# Mutations in a minibinder against phosphoribosyl-AMP cyclohydrolase

The target is phosphoribosyl-AMP cyclohydrolase from the Terrabacteria group.

Target sequence: MAGCTNPQSTPTVQSASCENPVTENDVLAAQESWGKAIVAIGKAENPQAEAQSTLDRLYGYDLGTVLFKPTLASDDPFRGTEKEALSYFVGGSISEDEGFALAPFNNVRFENEGIITQCNTAISMGEYFFTKTDGSEIKVEYTFGYVRDENGDLKINLHHSSLPYQANKGDQ

Starting binder sequence: GIKLDEELEELLEELPEHLQNIVRFQMWVNDEPAWEEFFEHMRKRFLPMVEDEEDKEKLRRFLDAAEEEFERRARER

All structures and outcomes here are computed predictions, with nothing measured in a lab.

## Val29 to Ile

Val29 to Ile versus the starting design: the advantage in predicted binding goes to the variant. In the binder's second helix, Val29 rests against target Ala103. Isoleucine instead meets target Phe105, Lys132 and Ile138, and its backbone hydrogen-bonds to Lys132. The extra carbon probably extends its nonpolar reach. Ile29 is carried forward.

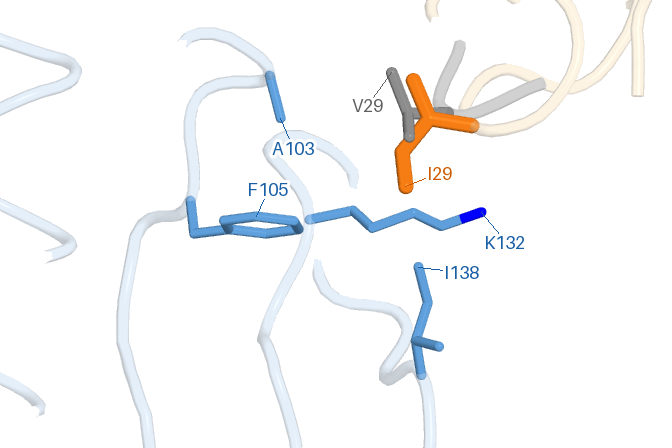
Val29 to Ile near target Ala103, Phe105, Lys132 and Ile138, with the old side chain gray, the new one orange and target residues blue. Dashes in these pictures mark polar contacts in a single prediction; the text follows the consensus of the predictions, so the two can differ.

## Gln26 to Trp

Predicted binding after Gln26 to Trp is greatly reduced relative to the best design so far. Gln26, also in helix 2, hydrogen-bonds to the target's loop backbone at Leu102 and Ala103. With tryptophan, no reliable complex emerges, perhaps because the rigid ring cannot reproduce the amide's bonding geometry. Gln26 stays.

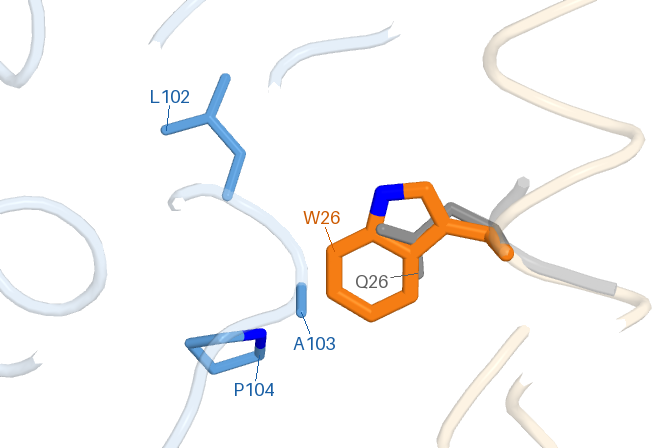
Gln26 to Trp, overlaid on the earlier design's pose, beside target Leu102, Ala103 and Pro104.

## Phe25 to Asn

If the binder carries Phe25 to Asn, it is expected to bind far less strongly. From helix 2, the ring nestles among target Leu72, Glu98, Phe100 and Ala103. The variant cannot be placed with confidence, and asparagine is probably too small and polar to fill that space. Phe25 is retained.

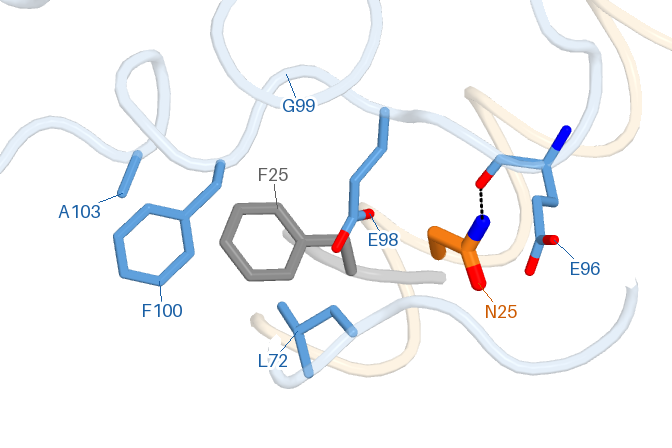
Phe25 to Asn among target Leu72, Glu98, Phe100 and Ala103.

## His41 to Ile

Computationally, the binder carrying His41 to Ile compares unfavorably with the best design so far. His41, in helix 3, hydrogen-bonds to the backbone of target Leu102 and Ala103 and lies against Pro104. Isoleucine, whose side chain cannot hydrogen-bond, only grazes these residues, suggesting a poorer fit to the loop. Binder His18 also loses contact with target Ser95. His41 stays.

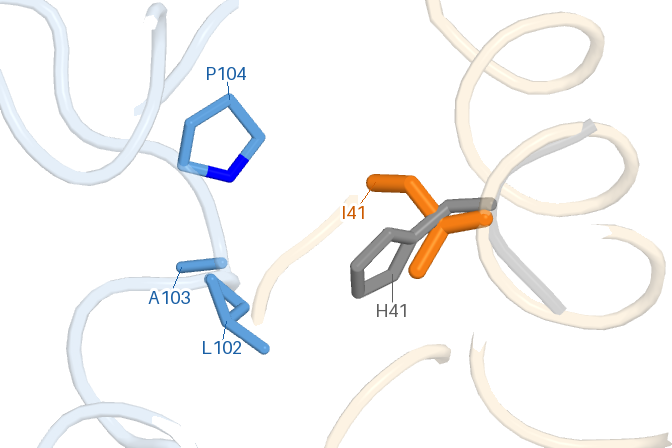
His41 to Ile near target Leu102, Ala103 and Pro104, with the old binder overlaid on the new pose.

## Gln26 to Glu

Gln26 to Glu versus the best design so far: the variant is at a large predicted disadvantage, and its placement is uncertain. Glutamate keeps glutamine's shape but is negatively charged and cannot donate hydrogen bonds. This suggests that the target backbone at Leu102 and Ala103 needs a donor. The mutation is dropped.

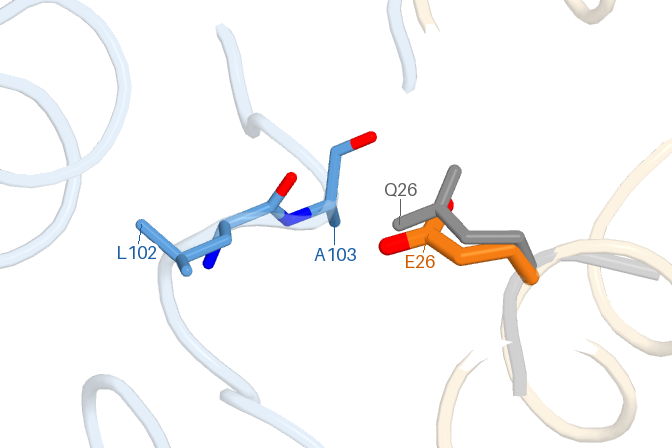
Gln26 to Glu, overlaid on the earlier design's pose, beside target Leu102 and Ala103.

## Gln26 to Leu

Modelled binding after Gln26 to Leu falls sharply, with no dependable pose. Leucine is close to glutamine in size, but its side chain offers no hydrogen bonds. Aromatic, acidic and aliphatic replacements all fare badly, which points to the amide's bonds with the target backbone. Gln26 remains.

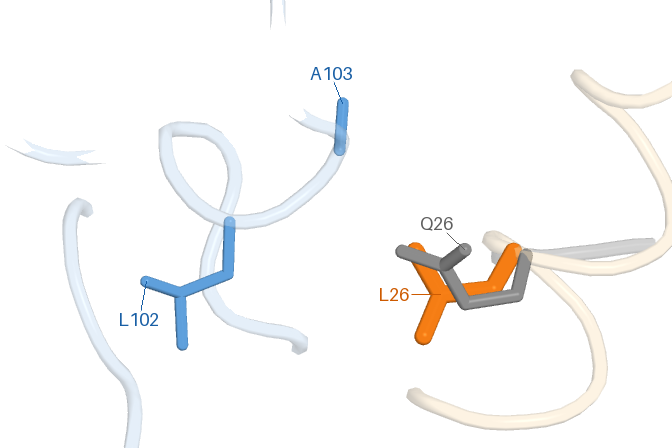
Gln26 to Leu, overlaid on the earlier design's pose, with target Leu102 and Ala103.

## Asn21 to Arg and His41 to Phe

With Asn21 to Arg and His41 to Phe, the binder is expected to bind much less strongly. Asn21, in helix 2, hydrogen-bonds to the backbone of target Ser95, while His41 bonds to that of target Leu102 and Ala103. Both interactions may be disrupted, but the variant has no trustworthy pose, and the two effects cannot be separated. Neither mutation is kept.

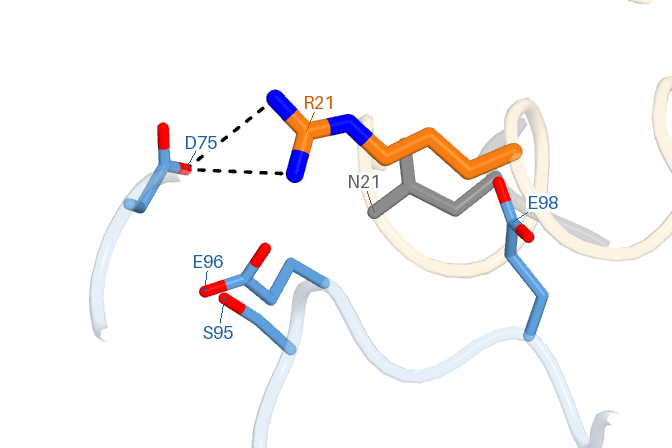
Asn21 to Arg near target Asp75, Ser95, Glu96 and Glu98.

## Trp28 to Phe and Arg45 to Lys

Computationally, Trp28 to Phe with Arg45 to Lys compares very unfavorably with the best design so far. Trp28, in helix 2, leans on target Ile138. Arg45, in helix 3, hydrogen-bonds to the backbone of target Gly42 and Ala44 and touches Pro47. Although both mutations are conservative, no convincing complex results. The smaller ring, the missing guanidinium group or both could be responsible. Both mutations are discarded.

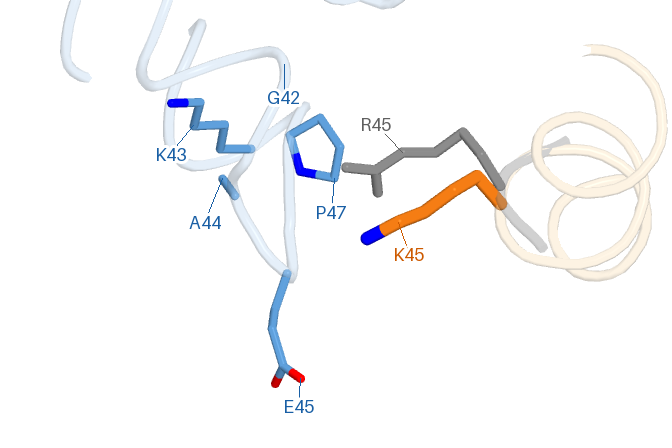
Arg45 to Lys, overlaid on the earlier design's pose, near target Gly42, Ala44 and Pro47.

## Asn21 to Lys

Asn21 to Lys versus the best design so far: the existing design has a large predicted advantage. A long cation replaces the short amide that bonds to target Ser95, and the binder's position becomes uncertain. Lysine might seem suited to nearby target Glu96 and Glu98, but its length may outweigh any attraction. It is not adopted.

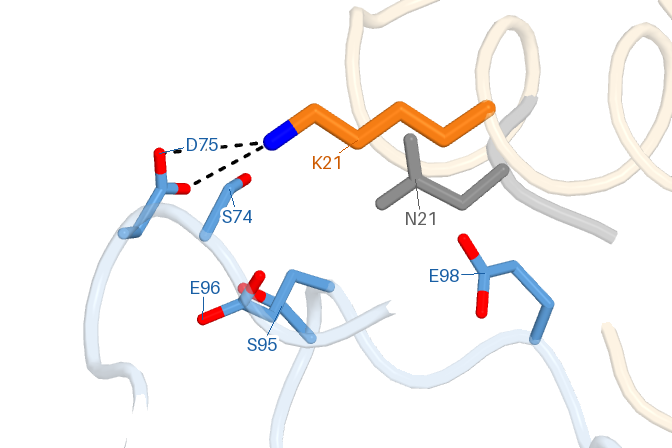
Asn21 to Lys near target Asp75, Ser95, Glu96 and Glu98.

## Arg45 to Trp

Predicted binding after Arg45 to Trp is greatly reduced, and the new contacts cannot be assigned reliably. A stiff indole probably cannot match arginine's flexible reach and multiple donors at the backbone of target Gly42 and Ala44. Arg45 stays.

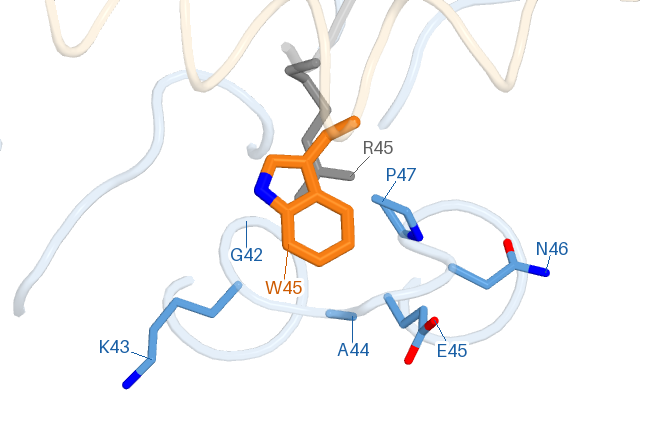
Arg45 to Trp beside target Gly42 through Pro47.

## Trp28 to Glu

If the binder carries Trp28 to Glu, it is expected to bind far less strongly. A carboxylate replaces the broad ring against target Ile138, and the complex is no longer confidently modelled. A charge beside this nonpolar side chain is plausibly costly. Trp28 is kept.

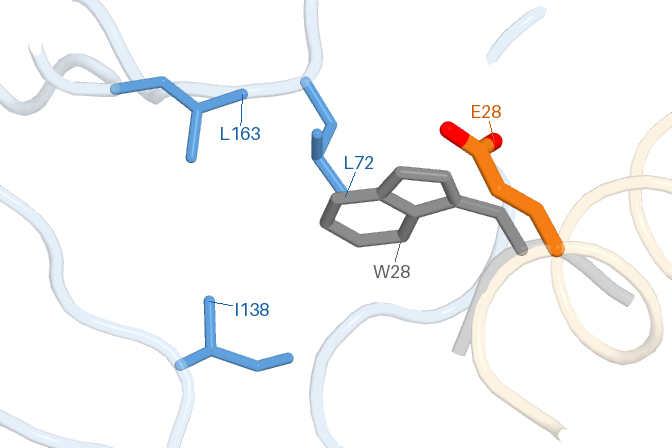
Trp28 to Glu near target Leu72, Ile138 and Leu163.

## Asn21 to Asp and Arg45 to Gln

Computationally, the binder carrying Asn21 to Asp and Arg45 to Gln falls far behind the best design so far. Both original side chains bond to target backbone, whereas the variant has no reliable placement. Aspartate lacks asparagine's donor and glutamine lacks arginine's reach, so either could contribute. Neither is carried forward.

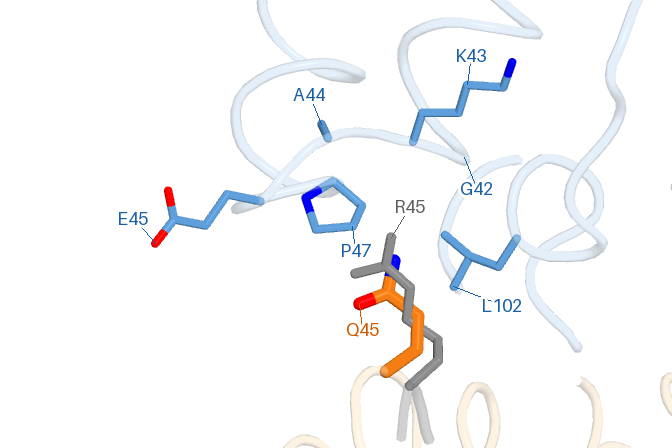
Arg45 to Gln near target Gly42, Ala44, Pro47 and Leu102.

## Asn21 to Ala and Phe46 to Ile

Asn21 to Ala with Phe46 to Ile versus the best design so far: the predicted advantage goes to the variant. Ala21 gives up the bond to target Ser95 and sits against Glu98. Ile46, in helix 3, keeps phenylalanine's nonpolar contact with target Leu102.

Elsewhere, binder His18 gains contact with target Gly92, and binder Arg45 trades its backbone partner Gly42 for Lys43, which it also rests against. Binder Trp28 and Ile29 lose contact with target Ile138. The smaller side chains may let the binder settle differently, but neither mutation can be credited alone. Both are carried forward.

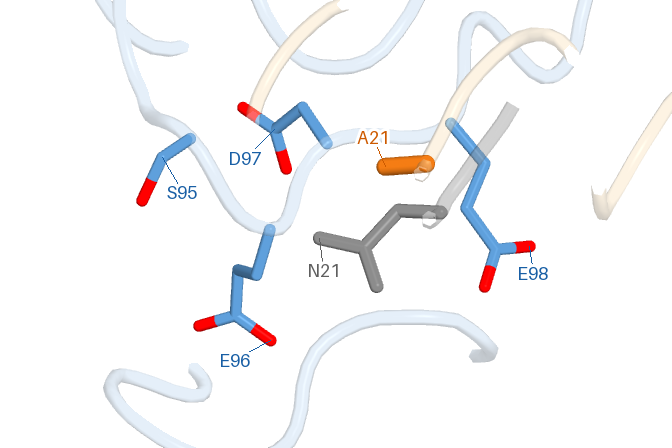
Asn21 to Ala beside target Ser95 through Glu98.

## Ile29 to Arg

Modelled binding after Ile29 to Arg drops steeply. In the best design so far, Ile29 touches target Ala103, Phe105 and Lys132, and its backbone bonds to Lys132. The variant yields no credible pose. Arginine probably suits neither the nonpolar patch nor the nearby positive charge. Ile29 remains.

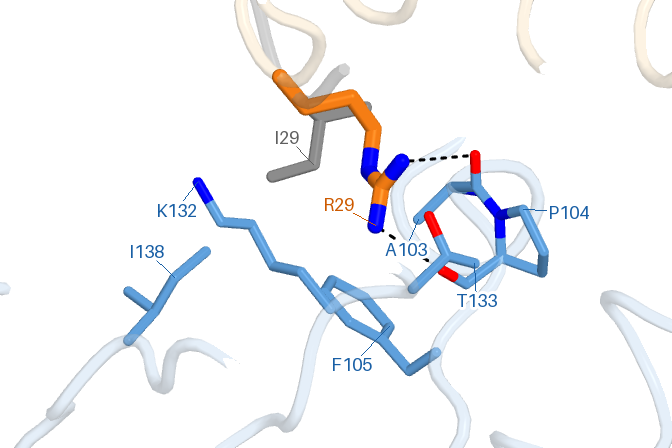
Ile29 to Arg near target Ala103, Phe105, Lys132 and Ile138.

## His41 to Leu

With His41 to Leu, the binder is expected to bind less strongly. Leucine still touches target Pro104 but loses the hydrogen bond to Leu102. Binder Gln26 also loses its bond to target Ala103, and binder Met49 its contact with target Val90. These losses seem to outweigh binder Arg45's regained bond to target Gly42. His41 is retained.

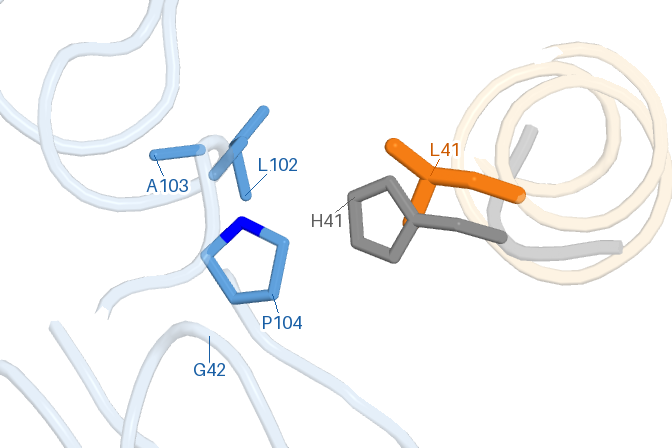
His41 to Leu near target Gly42, Leu102, Ala103 and Pro104.

## His41 to Trp

Computationally, His41 to Trp compares very unfavorably with the best design so far. Yet tryptophan keeps both the bond to target Leu102 and the contact with Pro104. Binder Arg45 gains a bond to target Gly42 but stops packing against Ala44, and binder Met49 leaves target Val90. Bulk may matter, but these contacts do not explain so large a drop. His41 stays.

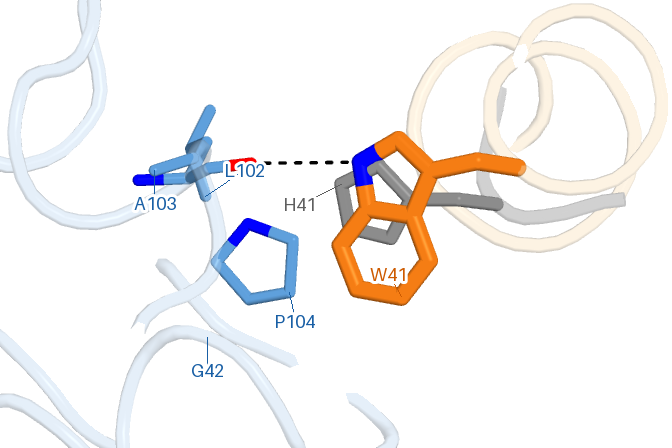
His41 to Trp near target Gly42, Leu102, Ala103 and Pro104.

## Asn30 to Phe

Asn30 to Phe versus the best design so far: predicted binding favors the variant. In the loop after the binder's second helix, Asn30 only brushes target Ala103 and Thr133. Phenylalanine lies against target Pro104, and binder Trp28 regains contact with target Ile138. Aromatic rings pair well with proline, which may explain the gain. Phe30 is kept.

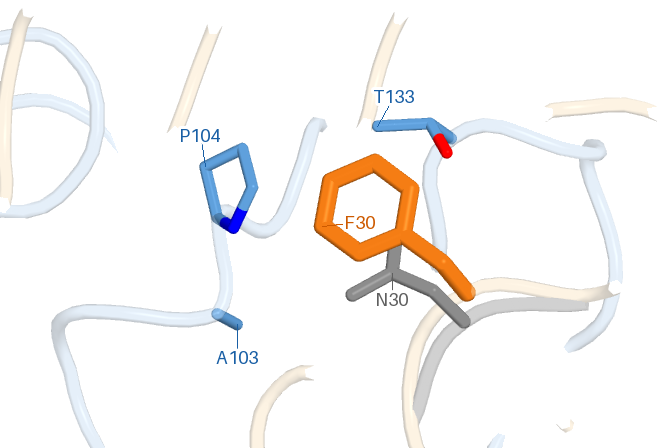
Asn30 to Phe near target Ala103, Pro104 and Thr133.

## The resulting design

The best design overall combines Asn21 to Ala, Val29 to Ile, Asn30 to Phe and Phe46 to Ile. Its interface is confidently modelled, and its predicted binding is far better than the starting design's.

Final binder sequence: GIKLDEELEELLEELPEHLQAIVRFQMWIFDEPAWEEFFEHMRKRILPMVEDEEDKEKLRRFLDAAEEEFERRARER

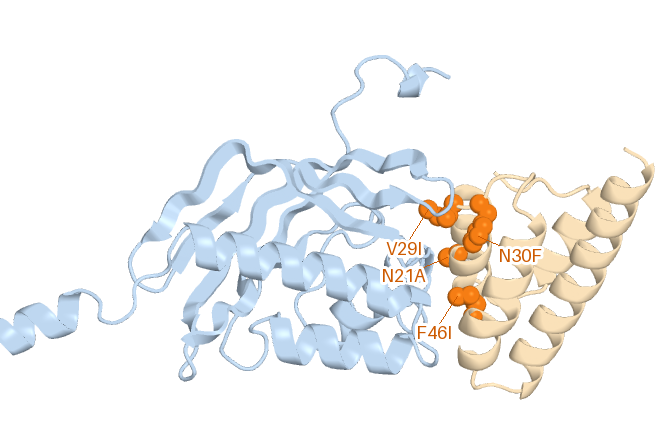
The whole final complex, with the target pale blue, the binder pale orange and side chains that differ from the start as orange spheres.

## What this target wants from a binder

The predictions favor polar side chains that fit the target's exposed backbone: binder Gln26 and His41 at the loop containing target Leu102 and Ala103, and binder Arg45 at target Lys43 and Ala44. Every replacement tried at these positions lowers predicted binding, even when a hydrogen bond survives.

Around these bonds, they favor nonpolar packing. On the binder, this means aromatic Phe25 among target Leu72, Phe100 and Ala103, Trp28 against target Ile138, Ile29 against target Phe105, and Phe30 against target Pro104. Small Ala21 and aliphatic Ile46 are supported only as a pair.

They disfavor lysine at binder position 21, a small polar residue at 25, a negative charge at 26 or 28, arginine at 29, and tryptophan at 26, 41 or 45.